Side-chain substitutions in a minibinder against ferrous iron transport protein A

The site on ferrous iron transport protein A from Eubacteriales posed a mixed chemical problem. A binder had to pair with an exposed strand edge and cover hydrophobic side chains while accommodating the lysines and arginines scattered among them. All structures and effects on binding described here were predicted by computer, not measured in a laboratory.

Target sequence: MSLVEAKVGSVYRVTQMLVEQKILRRLEALGILEGTRIEILNRKRNGATIIKVRGARWALGSDIASGINLEDYTA

Starting 91-residue minibinder: HPAGEVYSITIIVKIKELDKEMEKRIINLAFELYDYGKELFKKGVSIEEVANKLVELVKERGFELEGKAIVNGKPVKPKSPKAVPLKVIFV

Predicted starting complex, target first:
Amino acid sequence: MSLVEAKVGSVYRVTQMLVEQKILRRLEALGILEGTRIEILNRKRNGATIIKVRGARWALGSDIASGINLEDYTA
Amino acid sequence: HPAGEVYSITIIVKIKELDKEMEKRIINLAFELYDYGKELFKKGVSIEEVANKLVELVKERGFELEGKAIVNGKPVKPKSPKAVPLKVIFV
Repeated sequence: MSLVEAKVGSVYRVTQMLVEQKILRRLEALGILEGTRIEILNRKRNGATIIKVRGARWALGSDIASGINLEDYTA
Repeated sequence: HPAGEVYSITIIVKIKELDKEMEKRIINLAFELYDYGKELFKKGVSIEEVANKLVELVKERGFELEGKAIVNGKPVKPKSPKAVPLKVIFV
């Protein structure tokens, strides 16, 4: 499932990033890779999502979130 | 702004303690930074000026920064255990 559909309060692992290559390289440089642990902290109806990655809080929109596929972290 | 580009602004805020109330304040701050920054970014404001405006907002909300805002930087570790990085991401 994509990050857009991820449940608030749950923890996931990134499985795929289905975005254009330039965006992919930027996300990787910022520290999001396949296998990255992501916790969903909150979401607003406008599509803004707050995630936690290695102690940092990231705010991102549905345009990026829709390109990030996840699986349950504890699987 | 060029199509397909991802821009980020990282602001590290100092906190006294990361309890439930501070966590809510941090999350709310992150939402405000995103909403305001996206609005400015969509209007064509340069990413450096967006960063300046976000720093002003952080201070207006009663937070102190650790260091300077970082535009499109690498992942950073806070120098203090009582500092939290906030990243806002724009396309």

In the starting model, the binder's second strand paired with the backbone of target R57 and A59, its first helix lay across the sheet around target I50, and its loops reached the helix bearing target R26. Each mutant was made from the best design so far, the incumbent, and compared with it.

The substitution A30L, in the binder's first helix, came out ahead in the prediction. Alanine had touched only target I50, whereas leucine also reached target R57 and A59, and binder I27 gained contact with target I50. The larger hydrophobic side chain probably filled spare room between helix and sheet. A30L was carried forward.

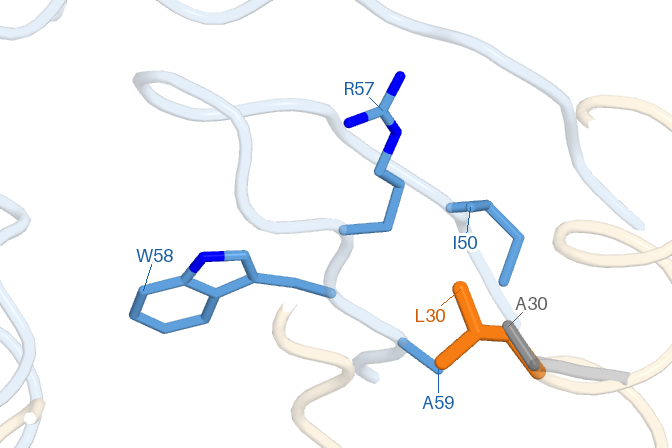
A30L is shown with the old side chain in gray, the new one in orange, and target I50, R57, W58 and A59 in blue. Throughout, dashed lines are the polar contacts of just the one model drawn; only those that persist from model to model count as bonds in the text.

With K87N, in the binder's second strand, computed binding went up. Asparagine kept the backbone hydrogen bonds to target R57 and A59 and the contact with target W58, and added contact with target L30. Several other contacts shifted as well. Removing a positive charge beside a basic surface may have contributed, and this mutant became the incumbent.

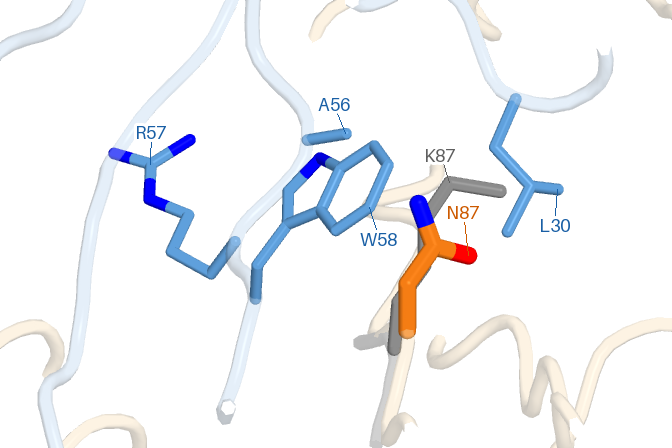
K87N is shown with target L30, A56, R57 and W58.

Binder L30Y was computed to be strongly unfavorable. Tyrosine still met target I50 and R57 and formed a hydrogen bond to the latter's backbone, but it lost target W58 and A59. The salt bridge from binder E23 to target R57 also disappeared. The ring was probably too bulky for the space that leucine filled, and leucine stayed.

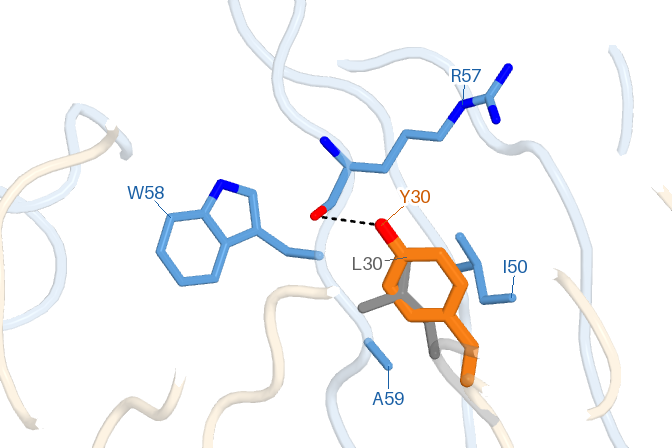
Binder L30Y is shown with target I50, R57, W58 and A59.

K74R, in a binder loop, left computed binding about the same. Lysine had only grazed target A29, and arginine only grazed target A29 and L30, consistent with a conservative exchange at the rim of the interface. The incumbent was unchanged.

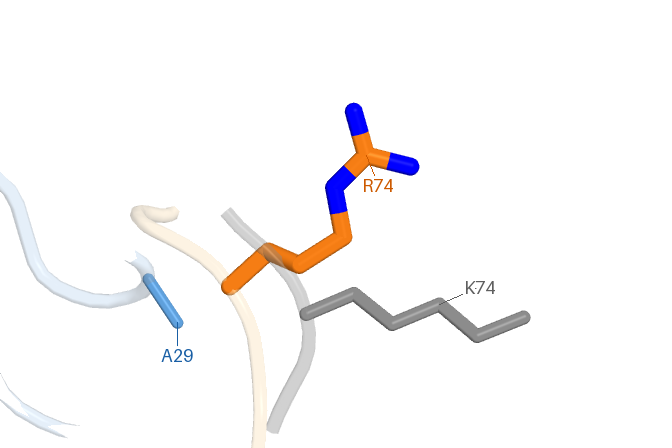
K74R is shown beside target A29.

The mutant combining I26E, I27T and N72V came out far behind in the prediction and was dropped. Binder E26 replaced packing against target R57 with a salt bridge. Binder T27 kept target N42 but lost target L41 and I50, and binder V72 only brushed target R26, against which asparagine had rested. Lost packing plausibly outweighed the new charge pair, although no single substitution could be blamed.

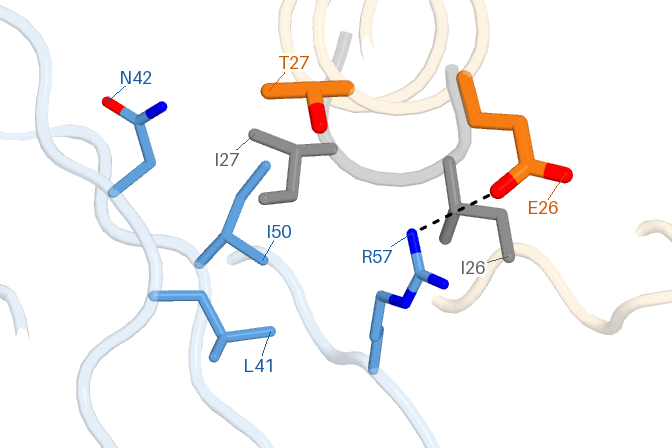
I27T and I26E are shown with target L41, N42, I50 and R57.

Binder L30K was expected to hurt binding greatly. Of leucine's packing partners, lysine retained only target I50, and it brought a positive charge close to target R57, which lost its salt bridge to binder E23. Repulsion and poorer hydrophobic packing were the likely costs, and the substitution was rejected.

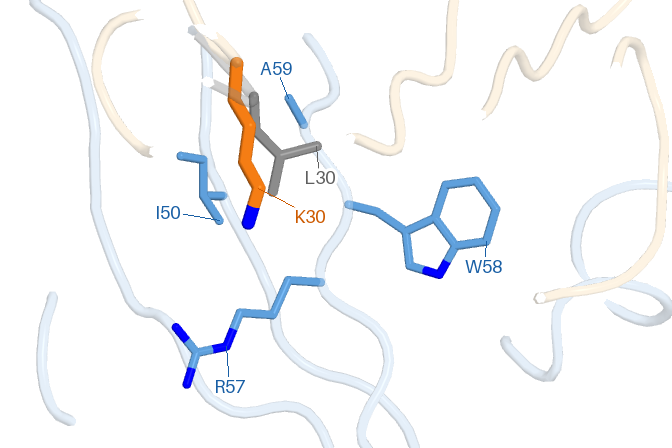
Binder L30K is shown with target I50, R57, W58 and A59.

Together, binder L30A, V76F and P85S gave a poorer predicted binder, which was not kept. Alanine again reached only target I50, and binder F76 made just a glancing contact with target A56. Binder S85 preserved the backbone pairing with target R57 but lost proline's contact with target A56. Reversal of the earlier gain at binder position 30 probably accounted for at least part of the decline.

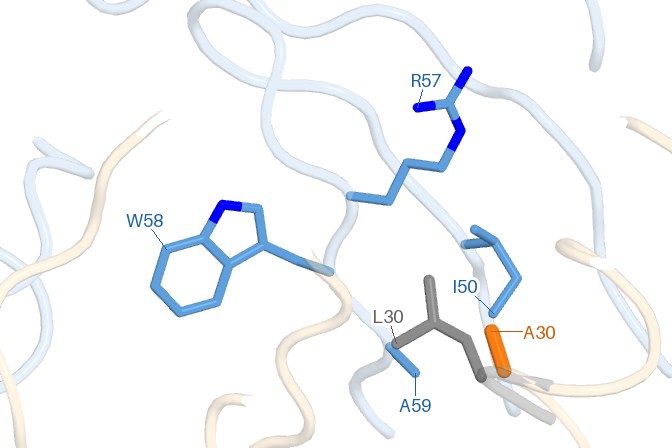
Binder L30A is shown with target I50, R57, W58 and A59.

The combination of I27V, K74R and P75A was computed to be favorable. Binder V27 held the same target partners as isoleucine, namely L41, N42 and I50. In the loop, binder R74 now lay against target A29, while binder A75 formed a backbone hydrogen bond with that residue and touched target L30. Alanine has the amide hydrogen that proline lacks, which offered a plausible explanation, but P75A was never tested alone. All three substitutions entered the incumbent.

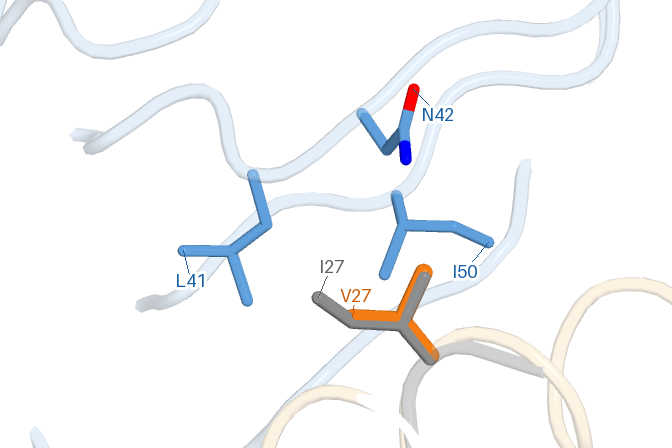
I27V is shown with target L41, N42 and I50.

With G73P, N87R and I89L, computed binding went down, and the incumbent stood. All three positions kept their contacts, and binder L89 added target L60. Elsewhere, binder R74 and A75 lost their packing against target A29 and L30, respectively, and binder S8 lost a hydrogen bond to target R26. Proline may have distorted the loop, or the return of positive charge at binder position 87 may have been costly.

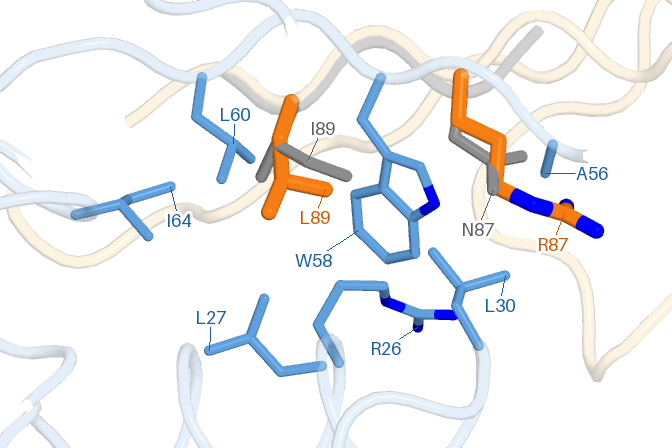
I89L and N87R are shown with target residues including L30, W58, L60 and I64.

The mutant carrying E5F, Y7H and N87F came out about level in the prediction and was not adopted. Binder positions 5 and 7 gave up marginal contacts with target K22 and R26. Binder F87 kept asparagine's contacts and added target A56, while binder Y34, D35 and R74 lost some of theirs. The strand pairing thus appeared to tolerate an aromatic side chain, although gains and losses may have cancelled.

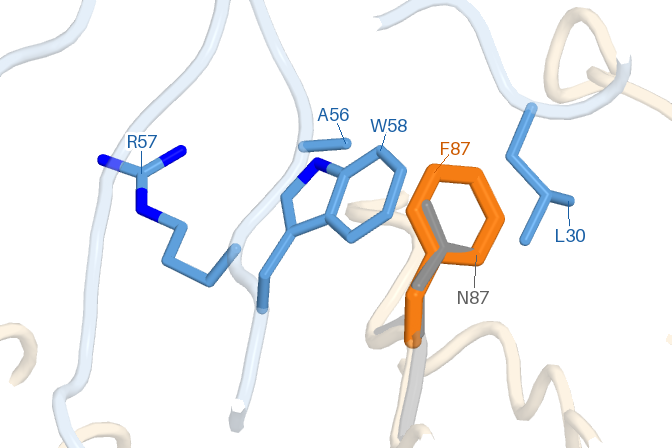
N87F is shown with target L30, A56, R57 and W58.

N72S, in a binder loop, gave a far poorer predicted binder and was discarded. Asparagine had lain against target R26 and hydrogen-bonded to it through the backbone. The mutant could not be placed reliably on the target, so its contacts offered no explanation. The result suggested that the asparagine mattered, perhaps by shaping the loop.

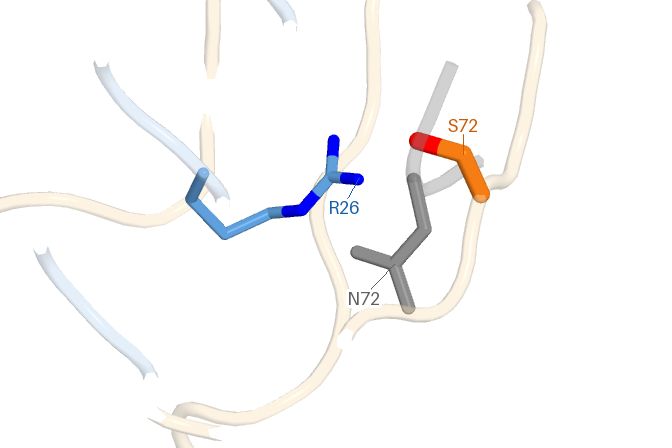
N72S is shown beside target R26, with the mutant laid onto the earlier design's pose.

E23A, in the binder's first helix, was computed to be roughly neutral. Alanine gave up the salt bridge to target R57 and made no lasting contact, and binder I26, L30 and D35 also lost contacts. The charge pair apparently contributed little, as is common for salt bridges exposed to water. Glutamate was retained.

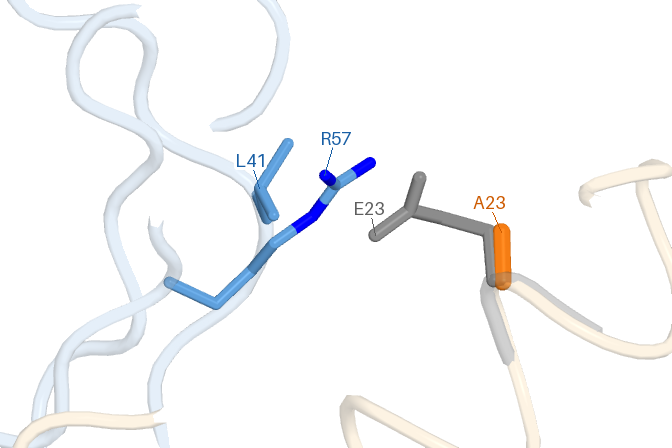
E23A is shown with target L41 and R57.

Binder E23Q made little difference to predicted binding. Glutamine replaced the salt bridge with a hydrogen bond to target R57, supporting the inference that this position did not need a negative charge. The incumbent remained in place.

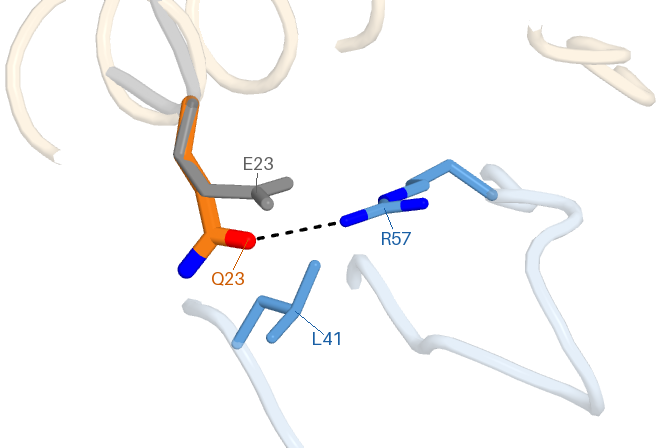
E23Q is shown with target L41 and R57.

When binder V6A, L30K and A75G were combined, computed binding went down sharply, and the mutant was set aside. Binder A6 lost target K22, binder K30 again sat near the like charge of target R57, and binder G75 lost both the backbone bond to target A29 and the contact with target L30. L30K had been strongly unfavorable alone and was probably a major cause, although the other substitutions may have added to it.

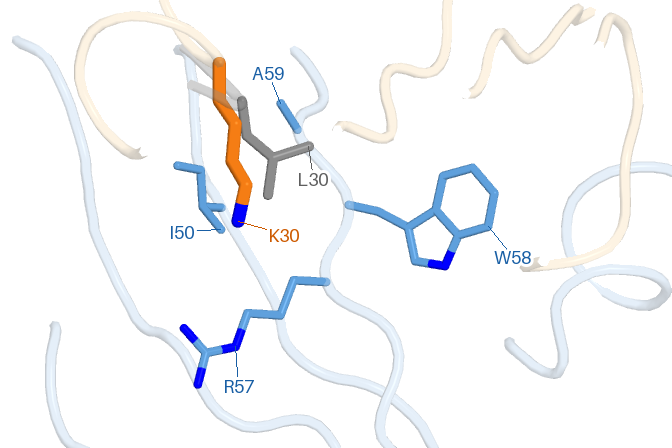
Binder L30K is shown with target I50, R57, W58 and A59.

P85R, in the binder's second strand, was expected neither to help nor to hurt appreciably. Like proline, arginine touched target A56 and paired with the backbone of target R57, suggesting that the main chain did much of the work here. It was not carried forward.

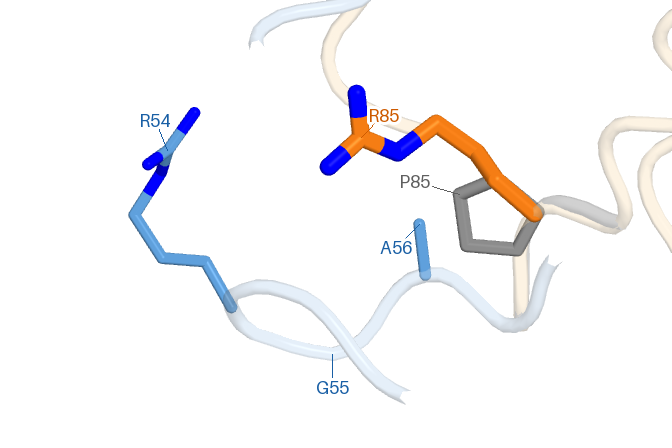
P85R is shown with target R54, G55 and A56.

G4V, near the binder's amino terminus, came out about even in the prediction and was not retained. Valine kept the backbone hydrogen bond to target K22 and added contact with target E20 and I23, while binder N72 ceased to lie against target R26. Extra contact at this edge brought no evident net gain.

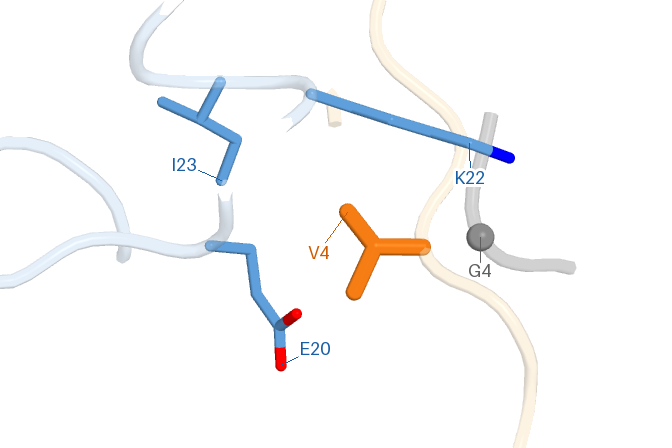
G4V is shown with target E20, K22 and I23.

The best design overall carried I27V, A30L, K74R, P75A and K87N. It came out far ahead of the starting design in the prediction, and its interface was modelled with confidence.

Final sequence: HPAGEVYSITIIVKIKELDKEMEKRIVNLLFELYDYGKELFKKGVSIEEVANKLVELVKERGFELEGKAIVNGRAVKPKSPKAVPLNVIFV

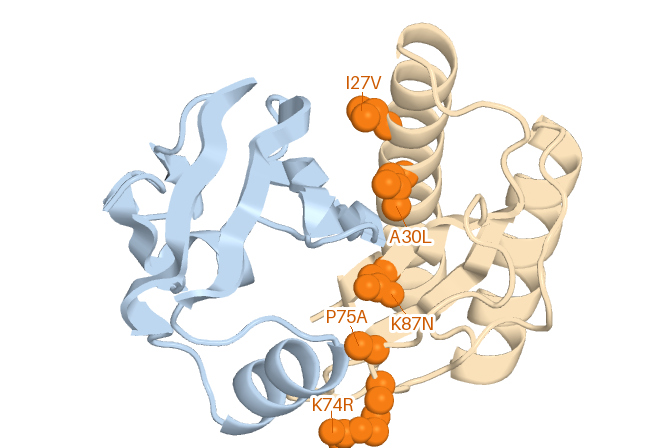
The final complex is shown with the target in pale blue, the binder in pale orange, and the side chains that differ from the start as orange spheres.

Overall, the predictions favored a binder that paired its strand with target R57 and A59 through positions 85, 87 and 89 and covered the adjacent sheet with a hydrophobic helix face. The clearest preference was for a medium-sized aliphatic side chain at binder position 30, where leucine did better than alanine and far better than tyrosine or lysine. Valine or isoleucine at binder position 27 maintained contact with target L41 and I50. Binder F31, Y34 and D35 completed that face but were never varied.

Against the target helix, the predictions favored asparagine at binder position 72 and, less certainly, alanine at position 75, whose backbone could bond to target A29. An uncharged side chain appeared preferable at binder position 87, whereas binder positions 4, 23 and 85 tolerated the single substitutions tried. The changes to avoid were a bulky ring or positive charge at binder position 30, beside target R57, and loss of the loop asparagine beside target R26.